# Side-chain changes in a minibinder against a metal-sensitive repressor

The target was a metal-sensitive transcriptional repressor from Gammaproteobacteria.

Target sequence: MTTDWDKKRKGLISRLRRVEGQLRGIQKMMEEEQDCERVAQQLSAARKALDKTFFETMACAMQQELAKADGEDPAMQSSAKRDEQIQHITALLTKYG

Starting binder sequence: SVEILVREMIAYLRANGYGVTDDDLNYQIDVAKKHGTERSVEFAAGVVRNVVKKRKEQGKDPNDSFFLKFLLLAIPVLMKIVAKSEANQ

The predicted pose of the binder on its target:
């Protein structure tokens, strides 16, 4: 569980570093007054990379909610805890979807 | 059966303009058979309807493939949480 997230996190950090480079390149293209369509094309690529990172981060948040349910002592789990988990997932769908 | 309930939930999504593929449908049926109950699937379907209604009120585009991917990820999690809660009663 933590090992899987550790591997995923390293890949996400690498993607973010790549996006940093893309953004620096986009700044330079704007300073050089390059064609707006060319700039937009590069922005679109950076945006798609960020979308993937965000989606994978949210997927991790949902898996952590499931892991909490798996690790709880069934005799001690309350309906208030269940409702909180459900509310959290619903909020993620509503707020970030 | 859980399969029928999943098919009804996905039909609702498709009727509201969400492009759920047959591969996604089959995955949801498989998860529901392995980890769900009829009650847990009905619950997940209720959440889906609530979220879709809210998005329609907000004027959001069903063709946003990011949201659909997000929703398809969340459905199995909801099924498992509710099904575990039932097993503990």
């Amino acid at each position: 569980m933590t090992t899987d997230w550790d591997k995923k996190r390293k890949g996400l950090i690498s993607r973010l570093r790549r996006v940093e480079g893309q953004l620096r390149g986009i700044q330079k293209m704007m300073e050089e007054e390059q064609d707006c369509e060319r700039v937009a094309q590069q922005l679109s690529a950076a945006r798609k990379a960020l979308d993937k990172t965000f989606f994978e981060t949210m997927a991790c948040a949902m898996q952590q909610e499931l892991a909490k349910a798996d690790g709880e002592d069934p005799a001690m789990q309350s309906s208030a805890k269940r409702d909180e988990q459900i509310q959290h997932i619903t909020a993620l769908l509503t707020k970030y979807g | 059966s859980v399969e029928i309930l999943v098919r009804e939930m996905i039909a609702y999504l498709r009727a509201n303009g969400y492009g759920v593929t047959d591969d996604d449908l089959n995955y949801q049926i498989d998860v529901a058979k392995k980890h769900g109950t009829e009650r847990s699937v009905e619950f997940a379907a209720g959440v889906v309807r609530n979220v879709v209604k809210k998005r329609k009120e907000q004027g959001k585009d069903p063709n946003d493939s990011f949201f659909l991917k997000f929703l398809l990820l969340a459905i199995p999690v909801l099924m498992k949480i509710v099904a575990k809660s039932e097993a503990n009663q």

Every structure and binding outcome described here was computed rather than measured.

## 1. F67E+L78E

F67E+L78E was predicted to bind more loosely than the starting design. Both changes put charged glutamate in place of a hydrophobic side chain on binder helix 4. Neither design could be placed reliably on the target, so no contact explained the result. The starting design was retained.

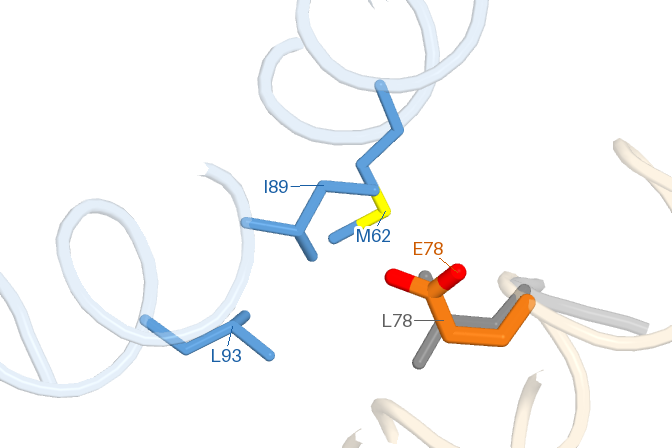
L78E near target Met62, Ile89 and Leu93, with the old binder laid onto the new pose, the old side chain gray, the new one orange and target residues blue. Only one of the repeated predictions is pictured each time, with dashes for its possible hydrogen bonds; the text counts only contacts that most of the models share.

## 2. F70L

The F70L variant was predicted to gain affinity and became the best design so far. The binder now had a well-defined pose, with Leu70 on its helix 4 resting against target Met58, Met62 and Leu93. Leucine is hydrophobic but smaller than phenylalanine, and probably fitted this nonpolar patch better than the rigid ring.

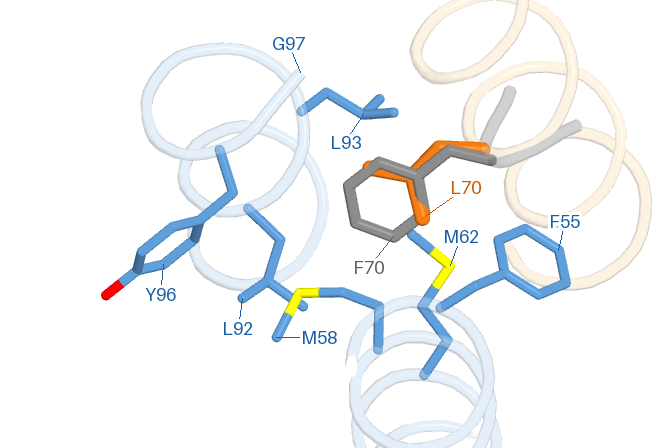
F70L among target Phe55, Met58, Met62 and Leu93.

## 3. V47Y+I81H

The prediction flagged V47Y+I81H as probably looser than the best design so far. Binder Val47, on helix 3, had grazed target Ile86 and Thr90, while binder Ile81, on helix 4, had met target Glu65, Leu66 and Gln85. The variant had no reliable pose and was dropped. Either new ring might have crowded the interface.

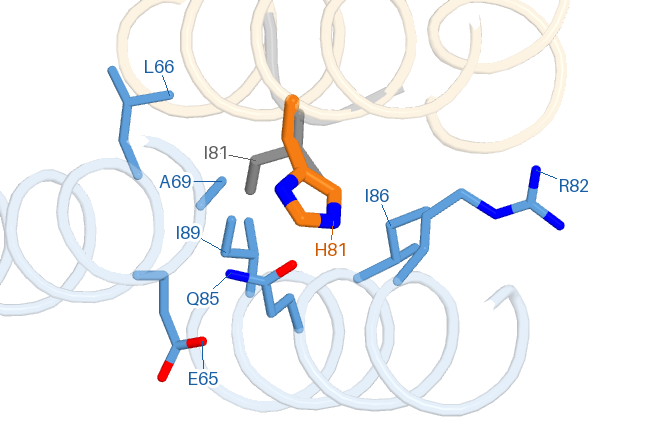
I81H near target Glu65, Leu66 and Gln85, with the variant laid onto the earlier pose.

## 4. F43H+L71K

In the model, F43H+L71K seemed unfavorable to binding and was not kept. Binder Phe43, on helix 3, had contacted target Ile86, and binder Leu71, on helix 4, had contacted target Leu93. Afterward the pose was uncertain. Polar histidine and charged lysine were plausibly poor partners for these aliphatic side chains, though their effects were not separated.

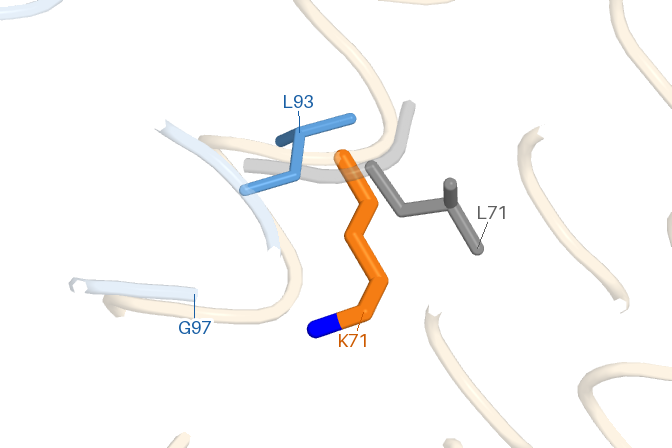
L71K beside target Leu93 and Gly97.

## 5. L73F

Predicted binding moved upward after L73F, which was carried forward. On binder helix 4, Leu73 had covered target Ala59 and Met62, and Phe73 extended this coverage to target Phe55 and Gln63. The broader ring probably buried more surface. The gain came even though binder Arg39 now approached the similarly charged target Arg82.

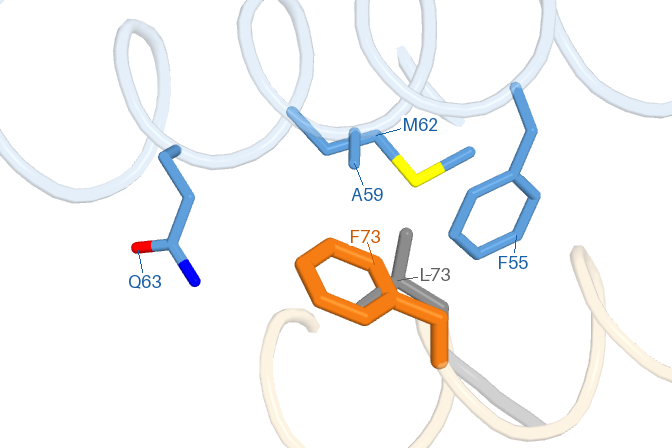
L73F with target Phe55, Ala59, Met62 and Gln63.

## 6. V47S

V47S was computed to be about on par with the best design so far and was not adopted. Binder Val47 had rested on target Thr90, whereas the smaller serine only brushed target Ile86 and Thr90. Binder Leu71 and Ile81 lost their respective contacts with target Leu93 and Glu65. Binder Val51 gained contact with target Thr90, perhaps compensating.

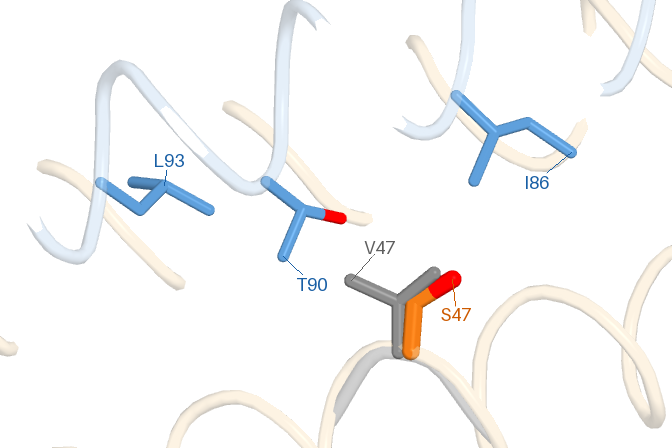
V47S near target Ile86, Thr90 and Leu93.

## 7. Q58N+F73M

The Q58N+F73M variant was expected to lose affinity and was set aside. On binder helix 3, shortening Gln58 removed a faint contact with target Thr94. Binder Met73 kept target Phe55 but no longer reached Ala59, Met62 or Gln63, and binder Leu70 parted from target Met62 and Leu93. Poorer packing along helix 4 was a plausible cause, although Q58N could have contributed.

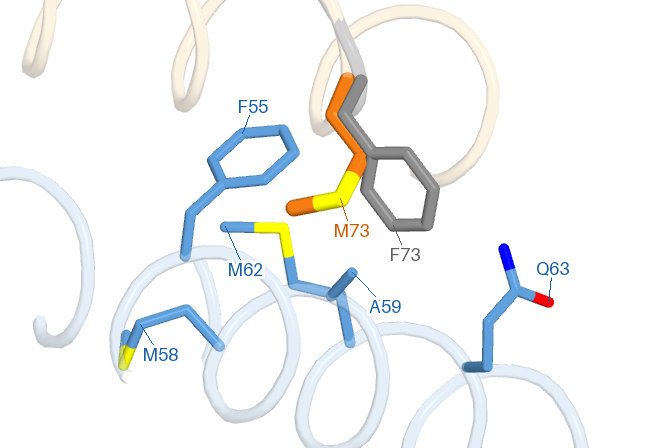
F73M with target Phe55, Met58, Ala59, Met62 and Gln63.

## 8. N50D+I81T

The prediction marked N50D+I81T as probably tighter, and both changes entered the best design so far. On binder helix 3, Asn50 had only skimmed target Thr90, whereas Asp50 lay against target Ile86 and Thr90. Binder Thr81 kept the isoleucine's contact with target Leu66, gave up Glu65 and Gln85, and hydrogen-bonded to target Gln63. Threonine's hydroxyl and methyl groups may suit this partly polar site.

The pose also shifted. Binder Glu42 gained a backbone hydrogen bond with target Arg82, and binder Phe43 reached target Leu66 and Gln85. Losses included the hydrogen bond from binder Arg55 to the backbone of target Gly97. Neither change could be credited alone.

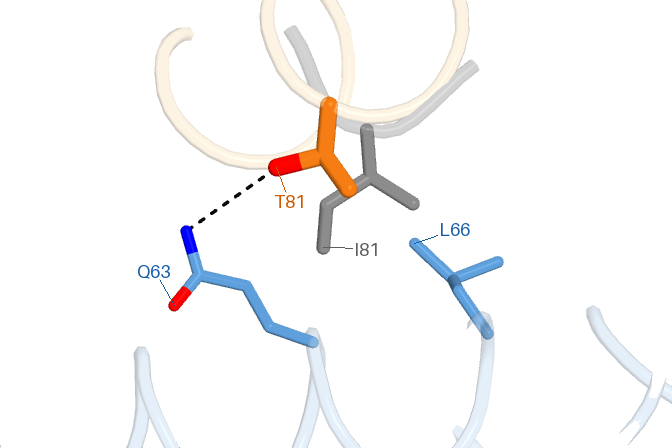
I81T beside target Gln63 and Leu66, with the old binder laid onto the new pose.

## 9. F67T+S85K

Placed in the best design so far, F67T+S85K appeared unfavorable to predicted binding and was discarded. On binder helix 4, Thr67 replaced the ring's contact with target Gly97 by a hydrogen bond to that residue's backbone. Binder Ser85 had grazed target Asp70, whereas Lys85 lay along target Leu66 and bonded to its backbone. Binder Asp50 lost target Ile86. The new hydrogen bonds may not have repaid the cost of removing polar groups from water.

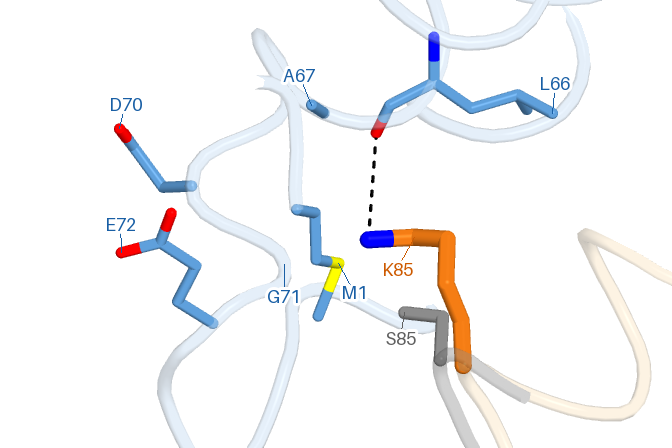
S85K near target Leu66, Ala67 and Asp70.

## 10. F66R

Modelled binding moved neither clearly up nor down after F66R, so phenylalanine stayed. On binder helix 4, Phe66 had contacted target Asp51, Phe54 and Phe55, while arginine found no lasting partner, even in the acidic Asp51. The contacts did not explain this tolerance, and perhaps those made by the ring contributed little.

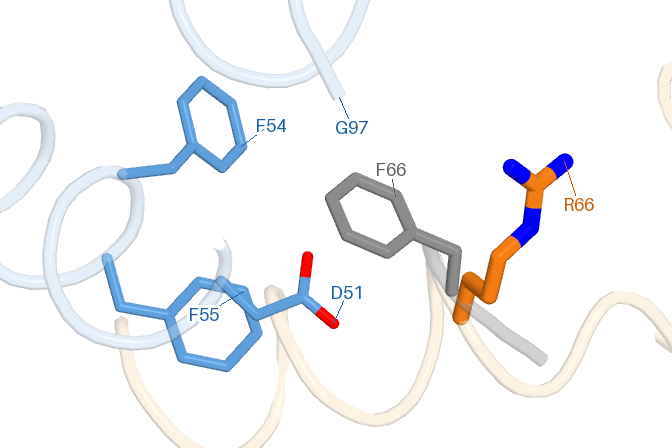
F66R with target Asp51, Phe54, Phe55 and Gly97.

## 11. F43V+L71I

F43V+L71I was predicted to be far looser than the best design so far and was rejected. Binder Phe43 had spanned target Leu66, Arg82, Gln85 and Ile86, but valine reached only Ile86. Binder Glu42 lost its hydrogen bond, and binder Val47 lost target Ile86 and Ile89. Binder position 71 touched target Leu93 lightly with either side chain. The contacts therefore suggested the missing ring as the cause, although F43V was not tested alone.

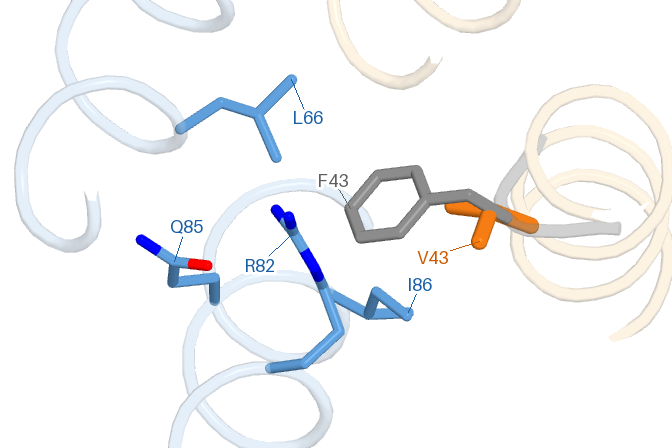
F43V facing target Leu66, Arg82, Gln85 and Ile86.

## 12. V77T

The V77T variant was predicted to keep roughly the affinity of the best design so far, and valine was retained. On binder helix 4, both side chains sat against target Ala59, Met62 and Gln63. Threonine closely matches valine in shape, which may have mattered more here than polarity.

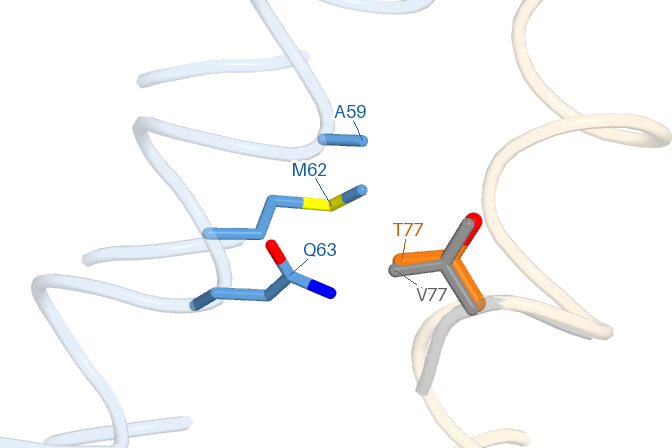
V77T against target Ala59, Met62 and Gln63.

## 13. G46V+V51Q

The prediction flagged G46V+V51Q as probably much looser, and neither change was kept. On binder helix 3, Gly46 had just reached target Ile86, and Val51 had nestled among target Thr90, Leu93 and Thr94. The variant could not be positioned with confidence. Valine may have lacked room where glycine had been, or glutamine may have been too long and polar for its site.

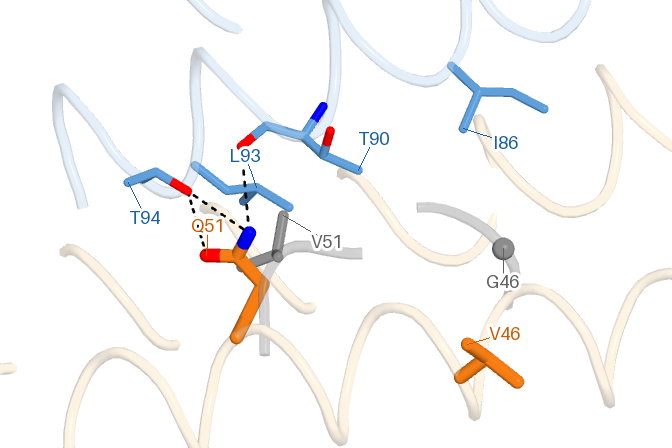
G46V+V51Q near target Ile86, Thr90, Leu93 and Thr94.

## 14. D50N+S85I

D50N+S85I seemed favorable to binding in the model, and both changes were carried forward. Restoring binder Asn50 preserved contact with target Thr90 but not Ile86. Binder Ile85 exchanged serine's slight contact with target Asp70 for packing against target Leu66. This hydrophobic pairing could explain the gain, but so could removing the charge at position 50.

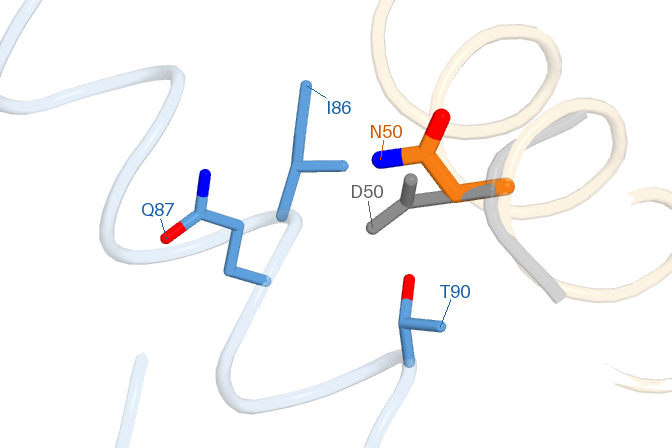
D50N beside target Ile86, Gln87 and Thr90.

## 15. L78I

Per the model, binding after L78I stayed about level with the best design so far, so leucine remained. On binder helix 4, Leu78 had bridged target Met62 and Ile89, whereas isoleucine met only Met62. Conserving size and hydrophobicity was apparently enough.

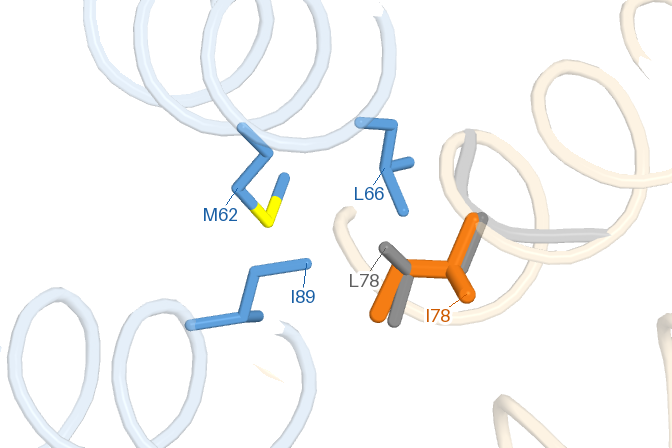
L78I among target Met62, Leu66 and Ile89.

## 16. F67L+F73S

F67L+F73S was computed to be looser than the best design so far and was dropped. Binder Leu67 preserved contact with target Gly97. Binder Phe73 had covered target Phe55, Glu56 and Ala59, but serine reached only Phe55. New hydrogen bonds from binder Arg55 to the backbones of target Thr94 and Gly97 evidently did not compensate. The result fitted a preference for a large ring at position 73, without excluding an effect of F67L.

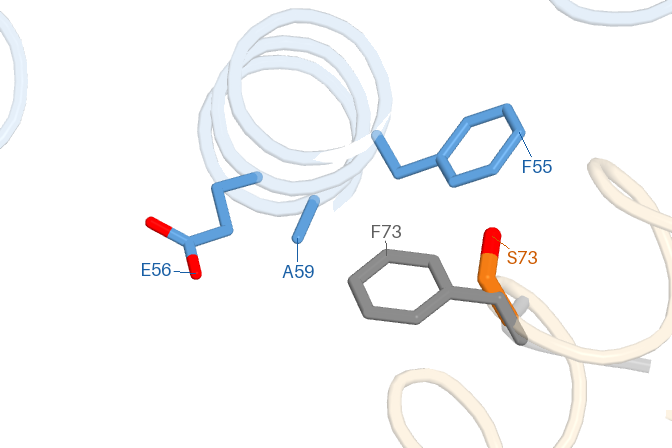
F73S with target Phe55, Glu56 and Ala59.

## The best design and what the target favors

The best design overall was variant 14, which carried F70L+L73F+I81T+S85I relative to the start. It had a confidently modelled interface and was predicted to bind far better than the starting design.

Final binder sequence: SVEILVREMIAYLRANGYGVTDDDLNYQIDVAKKHGTERSVEFAAGVVRNVVKKRKEQGKDPNDSFFLKLLLFAIPVLMKTVAKIEANQ

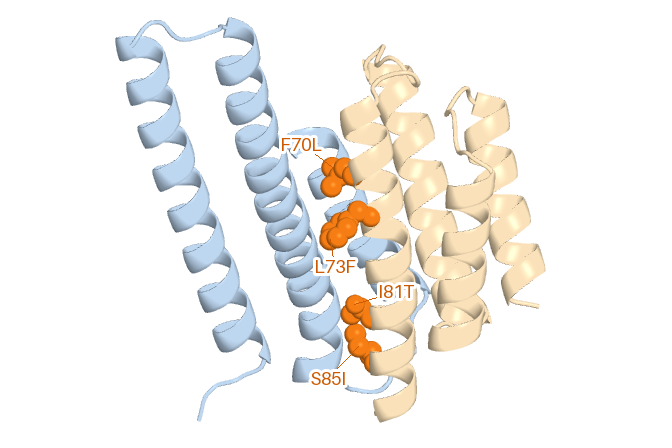
The final complex, with the target pale blue, the binder pale orange and side chains that differ from the start as orange spheres.

The predictions favored a largely hydrophobic face on binder helices 3 and 4. Single changes gave the firmest evidence: leucine over phenylalanine at binder position 70, against target Phe54, Phe55, Met58 and Leu93, and phenylalanine over leucine at position 73, across target Phe55, Glu56 and Ala59.

Paired changes gave more tentative support to aromatic Phe43, tiny Gly46 and compact, nonpolar Val51 on the binder, facing the target helix from Arg82 to Thr94. They likewise supported binder Thr81 as a hydrogen-bond partner for target Gln63, and binder Ile85 as a hydrophobic partner for target Leu66. Binder positions 47, 66, 77 and 78 tolerated serine, arginine, threonine and isoleucine, respectively.

The predictions disfavored variants that removed the phenyl ring at binder position 43 or 73, added bulk at 46 or 47, or put long polar or charged side chains at 51, 71 or 85. Extra hydrogen bonds to the target backbone did not by themselves ensure better predicted binding.